# Mutational analysis of a minibinder against cyclohexadienyl dehydratase

The target was cyclohexadienyl dehydratase from Pseudomonas aeruginosa.

Target sequence: QESRLDRILESGVLRVATTGDYKPFSYRTEEGGYAGFDVDMAQRLAESLGAKLVVVPTSWPNLMRDFADDRFDIAMSGISINLERQRQAYFSIPYLRDGKTPITLCSEEARFQTLEQIDQPGVTAIVNPGGTNEKFARANLKKARILVHPDNVTIFQQIVDGKADLMMTDAIEARLQSRLHPELCAVHPQQPFDFAEKAYLLPRDEAFKRYVDQWLHIAEQSGLLRQRMEHWLEYRWPTAHGK

Starting binder sequence: MFLEVYDKDGEFLKVINLDQEGFKSVDDAFKALLSLLNAYENGKVKFKDPDAVEILKAYVKKYEELRK

Here is the predicted structure of the unmutated complex.
């Protein structure tokens, strides 16, 4: 039985699925290319294997179908670990811890360190509707006001403008948006209030998983992972023709 | 065929599909790849593949002729 790793080494080709719709991980450029942290890491993985990178476009609805159809060797696109996917596939070791953390005016960072400090009368937490941010806020805030703001493009500007005090969102988004809005600071984004992790989606092939895990561990221990994430968080992302 | 593009300092920028399915039209392919070749010639981007410039020039010429 030839492993996936052996097939890649023989063919010299690594097929990487990515969605192209999730900054800072994967972004489809206007000229039809791909950029982002996970595209960068995909090229580095391919180089480590002596292989050429081939990008396989996928989407969130089609990801597990494309996996089952063997359209790619690995998916690298800011993919959250969940057990439903784990029933069908492997994940690499995680490369990013995520979870909900506050983003607020930098002048207010000390005021909003804990859920107890946030959940007070007179505090307004803003949320986008219908997702994990709203769910988290409603589960944890009983005294504070929850302001639902449906426009994700302008939601952080509401905090800048004083229309809300803070948002609790994914730590990676808080970090990105604090760079895009200098008035805003992510509050302890490396110690979020809850737990989530990002990893790469893999076939159930032990040799390839062990290779990817070791490669990722080296990238973590050398500081490369942090350096590349900082680069993509600082990257000048296209404006909103693109918003 | 995918081409990996790096900035002047050697940092990864993007990967581009050089084949026609990566573009909306032959005209768009020609414009994008010519712009990339010009960026290389002006020192704004680099490639790691030693054959990359020759390959890119061939694709630019291919799309230029297809536009006629």
């Amino acid at each position: 039985q030839e492993s996936r790793l052996d097939r890649i080494l023989e063919s010299g080709v690594l097929r990487v699925a990515t969605t192209g719709d999730y900054k800072p991980f994967s972004y489809r450029t206007e000229e039809g290319g791909y950029a982002g942290f996970d595209v960068d890491m995909a090229q580095r993985l391919a180089e480590s294997l002596g292989a050429k990178l081939v990008v396989v476009p996928t989407s969130w609805p089609n990801l597990m179908r494309d996996f089952a159809d063997d359209r790619f060797d690995i998916a690298m696109s800011g993919i959250s670990i969940n057990l439903e996917r784990q029933r069908q596939a492997y994940f690499s070791i995680p490369y990013l811890r995520d979870g909900k953390t506050p983003i607020t005016l930098c002048s207010e960072e000390a005021r909003f360190q804990t859920l107890e400090q946030i959940d007070q009368p007179g505090v307004t937490a803003i949320v986008n509707p219908g997702g994990t941010n709203e769910k988290f806020a409603r589960a944890n805030l009983k005294k504070a006001r929850i302001l639902v703001h449906p426009d994700n493009v302008t939601i952080f500007q509401q905090i800048v403008d004083g229309k809300a005090d803070l948002m609790m969102t994914d730590a990676i988004e808080a970090r990105l948006q604090s760079r895009l809005h200098p008035e805003l600071c992510a509050v302890h984004p490396q110690q979020p209030f809850d737990f989530a992790e990002k990893a790469y989606l893999l076939p159930r092939d032990e040799a390839f998983k062990r290779y990817v895990d070791q490669w990722l561990h080296i990238a973590e221990q050398s500081g490369l992972l942090r350096q590349r994430m900082e680069h993509w968080l600082e990257y000048r992302w296209p404006t909103a023709h693109g918003k | 065929m995918f081409l990996e593009v790096y900035d002047k300092d050697g940092e990864f920028l993007k990967v581009i599909n050089l084949d026609q399915e990566g573009f909306k039209s032959v005209d768009d392919a020609f414009k994008a790849l010519l712009s990339l070749l010009n960026a290389y010639e002006n020192g704004k981007v680099k490639f790691k593949d030693p054959d990359a410039v020759e390959i890119l020039k061939a694709y630019v010429k291919k799309y230029e002729e297809l536009r006629k």

All structures, and all effects of mutations on binding, were computed rather than measured.

## Glu4 to His

The first variant changed Glu4, a residue of the binder's first strand that rested against target Gln43, to His. Computed binding went down sharply relative to the starting design, which served as the reference. No reliable complex was obtained, perhaps because an aromatic imidazole fitted poorly beside Gln43.

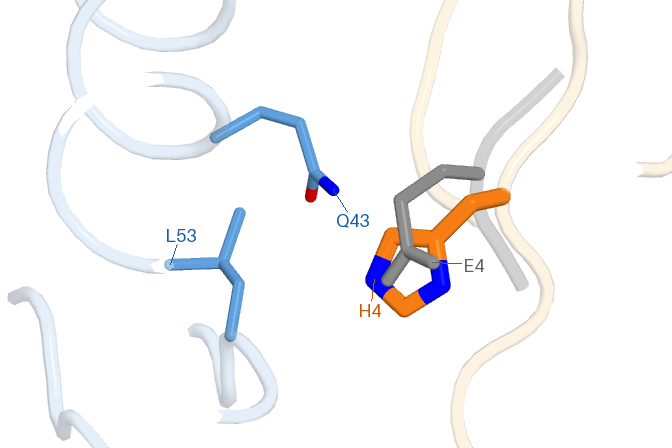
Glu4 to His near target Gln43 and Leu53, with the old side chain gray, the new one orange and target residues blue. Each close-up shows one of several predicted models, with close polar atoms joined by dashes; the text follows the consensus of the predictions, so the two can differ.

## Phe2 to Leu

Phe2, on the same binder strand, lay against Val54 and Val55 of a target strand. Its mutation to Leu was predicted to be very damaging. The binder could not be placed with confidence, suggesting that hydrophobicity alone was no substitute for a flat ring over the valines.

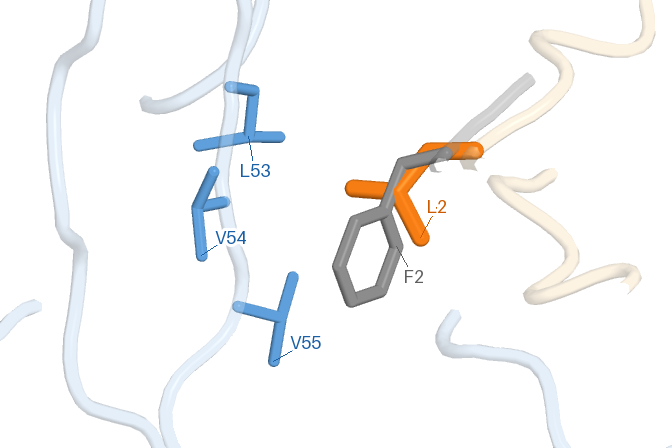
Phe2 to Leu beside target Leu53, Val54 and Val55.

## Phe12 to His

His replaced Phe12, a binder loop residue that covered Val39, Asp40 and Gln43 on a target helix. The mutation was computed to be strongly unfavorable. The binding mode became uncertain, possibly because the smaller, more polar ring shielded Val39 less well.

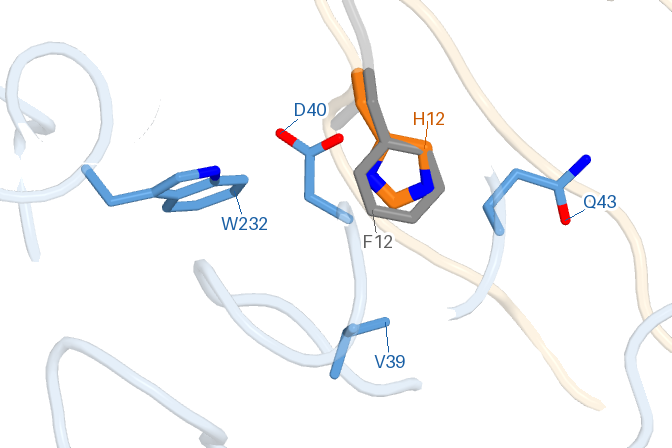
Phe12 to His with target Val39, Asp40, Gln43 and Trp232.

## Phe2 to Trp and Gly22 to Ser

This variant combined Phe2 to Trp, over target Val54 and Val55, with Gly22 to Ser, in a binder loop that grazed target Arg28, Glu31 and Gly32. The pair was predicted to be tolerated, with binding about level, and the reference was retained.

Trp2 kept both valine contacts and reached target Tyr34, while Ser22 stayed peripheral. Binder Val15 and Ile16 gained packing against target Tyr34 and Glu31, respectively. A larger aromatic ring therefore appeared to fit, although Trp2 was not tested alone.

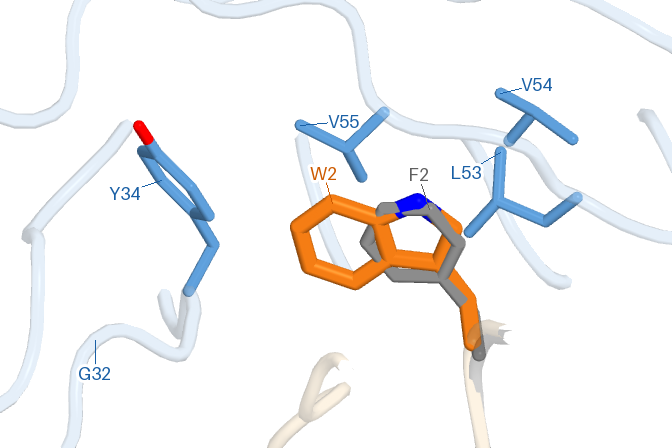
Phe2 to Trp with target Tyr34, Leu53, Val54 and Val55.

## Ile16 to Tyr

Ile16, on the binder's second strand, made only glancing contact with target Gly33. Changing it to Tyr was predicted to impair binding severely.

Tyr16 spread across target Glu31, Gly32 and Gly33, and binder Glu11 added a salt bridge to target Arg44 and packing against Arg228. However, binder Lys14 lost its salt bridge to target Glu31, and binder Val15 left target Leu53. Accommodating the ring may have cost more than the new contacts returned.

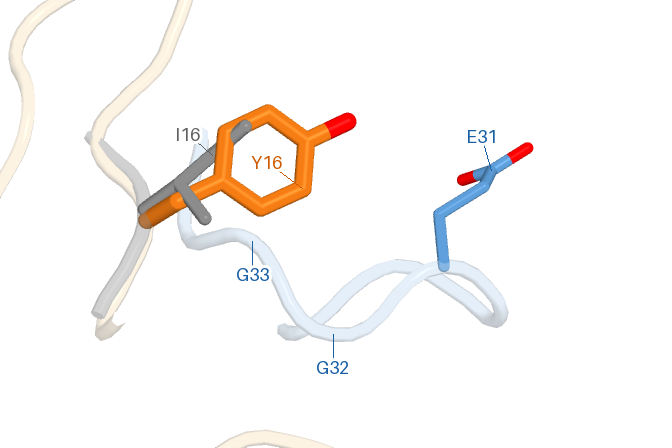
Ile16 to Tyr beside target Glu31, Gly32 and Gly33.

## Phe2 to Ile and Glu11 to Tyr

Phe2, the partner of target Val54 and Val55, became Ile, while Glu11, a binder loop residue salt-bridged to target Arg228, became Tyr. Together they were computed to be highly unfavorable. No dependable placement emerged; losing the ring, the charge or both could have been responsible.

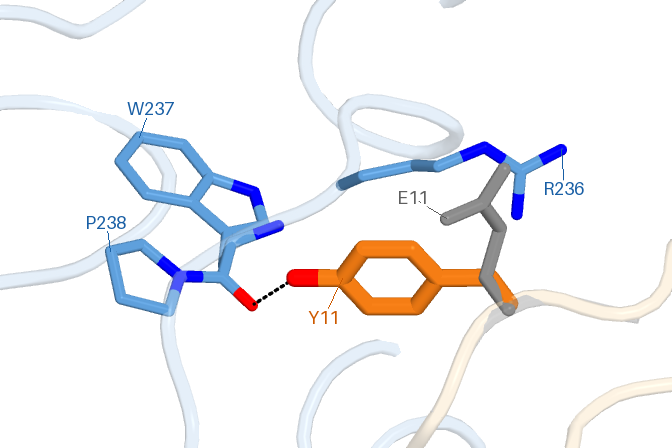
Glu11 to Tyr with target Arg236, Trp237 and Pro238, the reference binder superimposed on the new pose.

## Glu11 to Arg

Glu11 to Arg reversed the binder charge that paired with target Arg228. Computed binding fell steeply. The model was too uncertain to assign contacts, but repulsion between the two arginines was a plausible cause.

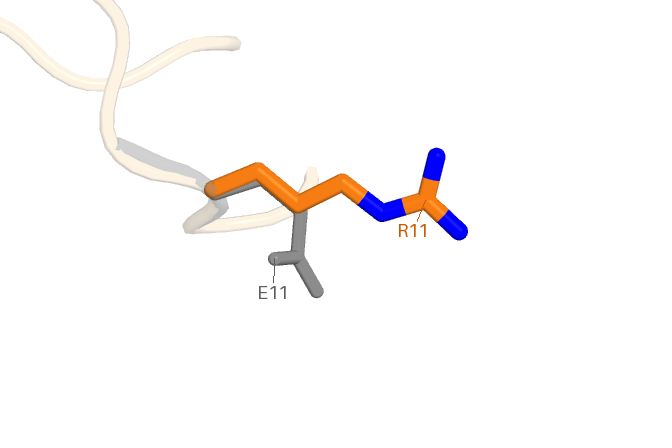
Glu11 to Arg, with the reference binder overlaid on the new pose and no target residue near enough to draw.

## Phe12 to Arg

Binder Phe12, seated on target Val39, Asp40 and Gln43, was next mutated to Arg. The change was predicted to be severely damaging. Although Arg could in principle pair with Asp40, no convincing complex formed, suggesting that this patch preferred a nonpolar ring to a flexible, charged chain.

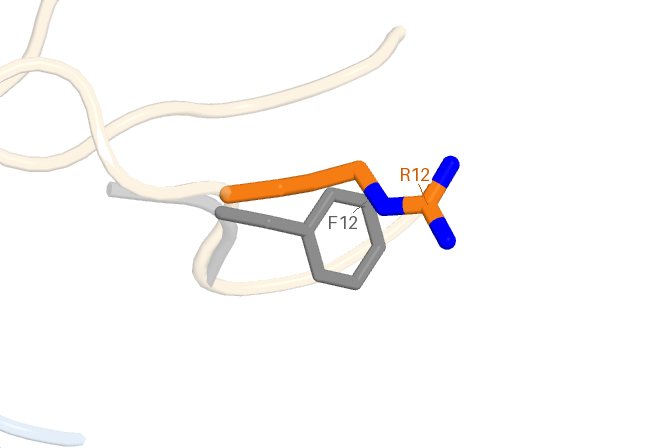
Phe12 to Arg, with the reference binder aligned to the new pose and no target residue within drawing range.

## Glu11 to Tyr and Val15 to Tyr

Tyr replaced both Glu11, the partner of target Arg228, and Val15, a second-strand residue that touched target Leu53 and shared a backbone hydrogen bond with target Tyr34. The variant was predicted to impair binding greatly. Its position on the target was unresolved. Beyond the loss of the acid, a bulky Tyr15 might have disturbed the backbone pairing, but the effects could not be separated.

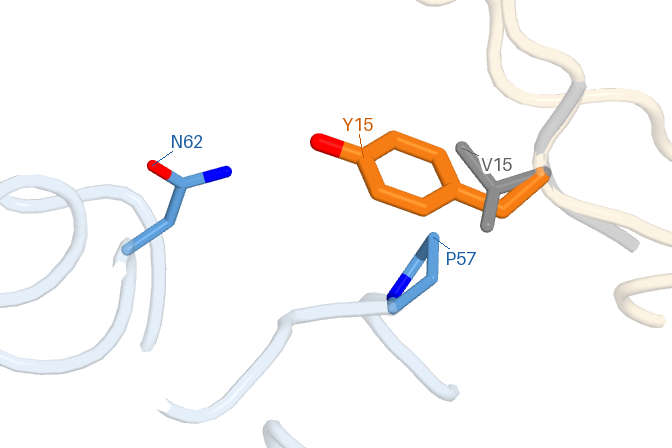
Val15 to Tyr with target Pro57 and Asn62, the reference binder superimposed on the new pose.

## Phe2 to Asn

Phe2 to Asn put a small amide where the binder's ring had met target Val54 and Val55. Computed binding went down, though less than with Leu.

Asn2 only brushed target Leu53, Val54 and Val55. Binder Val15, Ile16 and Ala32 gained contacts with target Val55, Gly33 and Glu31, respectively, apparently without making up for the ring. The contacts did not establish why Asn fared better than Leu.

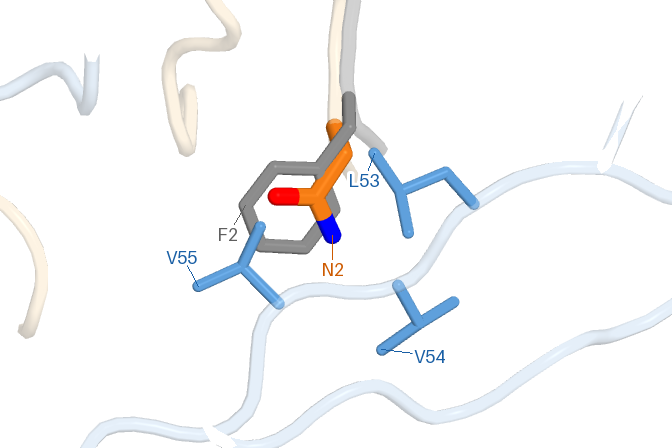
Phe2 to Asn beside target Leu53, Val54 and Val55.

## Glu11 to Asp

Glu11 to Asp shortened the binder side chain that paired with target Arg228. The mutation was computed to be favorable, and this variant became the reference. Asp11 preserved the salt bridge, so the contacts alone did not explain the gain. With one fewer rotatable bond, it may have paid less to hold its carboxylate in place.

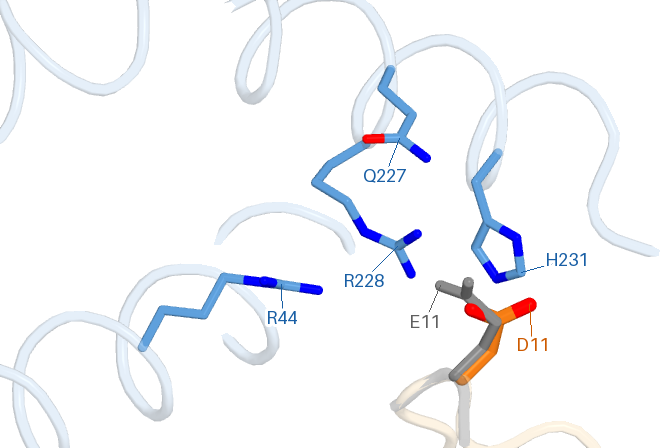
Glu11 to Asp with target Arg44, Gln227, Arg228 and His231.

## Phe12 to Val

In the Asp11 background, Val replaced the binder's Phe12 opposite target Val39, Asp40 and Gln43. A large drop in computed binding followed. The complex was again poorly defined. Taken with His and Arg, this implied that the site needed both the size and the nonpolar face of Phe.

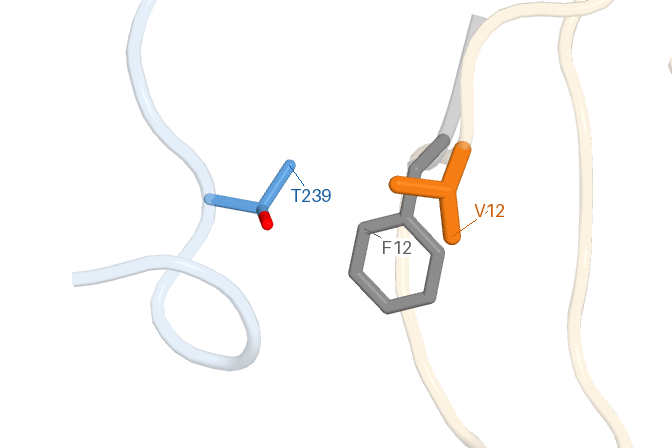
Phe12 to Val with target Thr239, the reference binder overlaid on the new pose.

## Lys14 to Gln

Lys14, on the binder's second strand, formed a salt bridge with Glu31 in a target loop. Its mutation to Gln was predicted to improve binding and joined Asp11 in the reference.

Gln14 hydrogen-bonded to target Thr29 and Glu31 and nestled against Thr29 and Ala35. An amide can both donate and accept hydrogen bonds, and this closer fit probably outweighed an ion pair made by a flexible lysine.

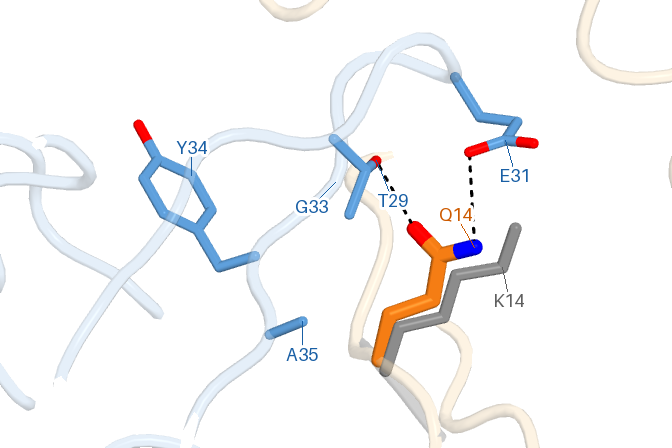
Lys14 to Gln with target Thr29, Glu31, Tyr34 and Ala35.

## Glu4 to Pro and Ile16 to Val

Glu4 to Pro altered the binder's contact with target Gln43, while Ile16 to Val trimmed a side chain that now rested on target Gly33. The combination was predicted to be advantageous, and both mutations entered the reference.

Pro4 still met Gln43, whereas Val16 only skimmed target Glu31 and Gly33. Proline may have stiffened the backbone, or valine eased crowding, but neither could be credited individually.

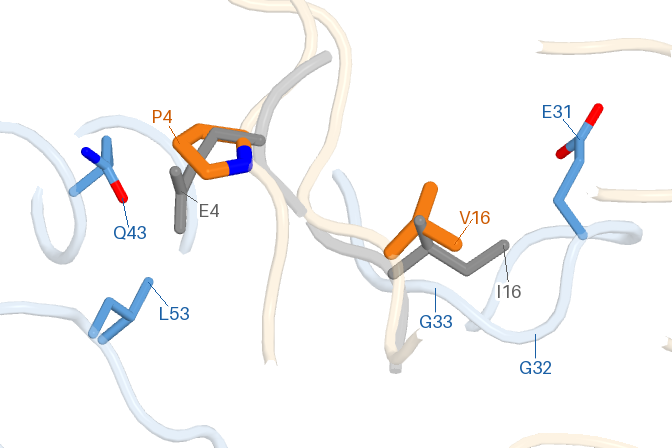
Glu4 to Pro and Ile16 to Val with target Glu31, Gly33, Gln43 and Leu53.

## Leu13 to Ile and Gly22 to Tyr

Leu13, a second-strand binder residue in light contact with target Ala35 and Trp232, became Ile, and Gly22, just within reach of target Arg28 and Gly32, became Tyr. The pair was computed to be unfavorable and was not carried forward.

Ile13 remained marginal, now also approaching target Tyr235. Tyr22 made a backbone hydrogen bond with target Arg28, and binder Phe12 gained contact with target Trp232. These additions did not account for the decline.

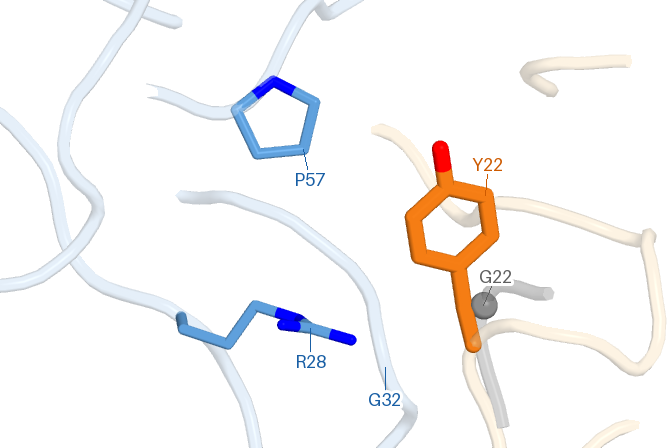
Gly22 to Tyr with target Arg28, Gly32 and Pro57.

## The resulting design

The best design carried Glu4 to Pro, Glu11 to Asp, Lys14 to Gln and Ile16 to Val. Its predicted binding was far better than that of the starting design, and its interface was modelled with confidence.

Final binder sequence: MFLPVYDKDGDFLQVVNLDQEGFKSVDDAFKALLSLLNAYENGKVKFKDPDAVEILKAYVKKYEELRK

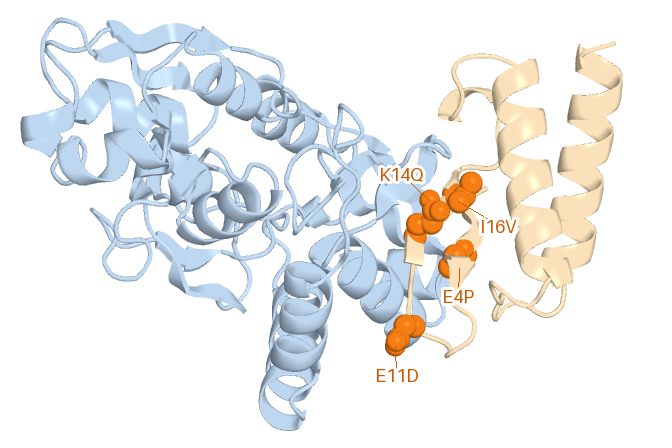
The final complex, with the target pale blue, the binder pale orange and the mutated side chains as orange spheres.

The predictions favored a binder with aromatic anchors: Phe, or possibly Trp, at position 2 over target Val54 and Val55, and Phe12 against target Val39, Asp40 and Gln43. They also favored a short acid at position 11 facing target Arg228, an amide at 14 beside target Thr29 and Glu31, and the compact pair Pro4 and Val16.

Binder Val15 retained its backbone bond to target Tyr34 and its contact with Leu53. Binder Tyr6 and Lys48 engaged target Glu47, and binder Asp49 paired with target Lys52, although these three positions were never varied.

The predictions argued against nonaromatic residues at binder position 2, small or polar replacements for Phe12, a positive charge at 11, His at 4 and a bulky ring at 16.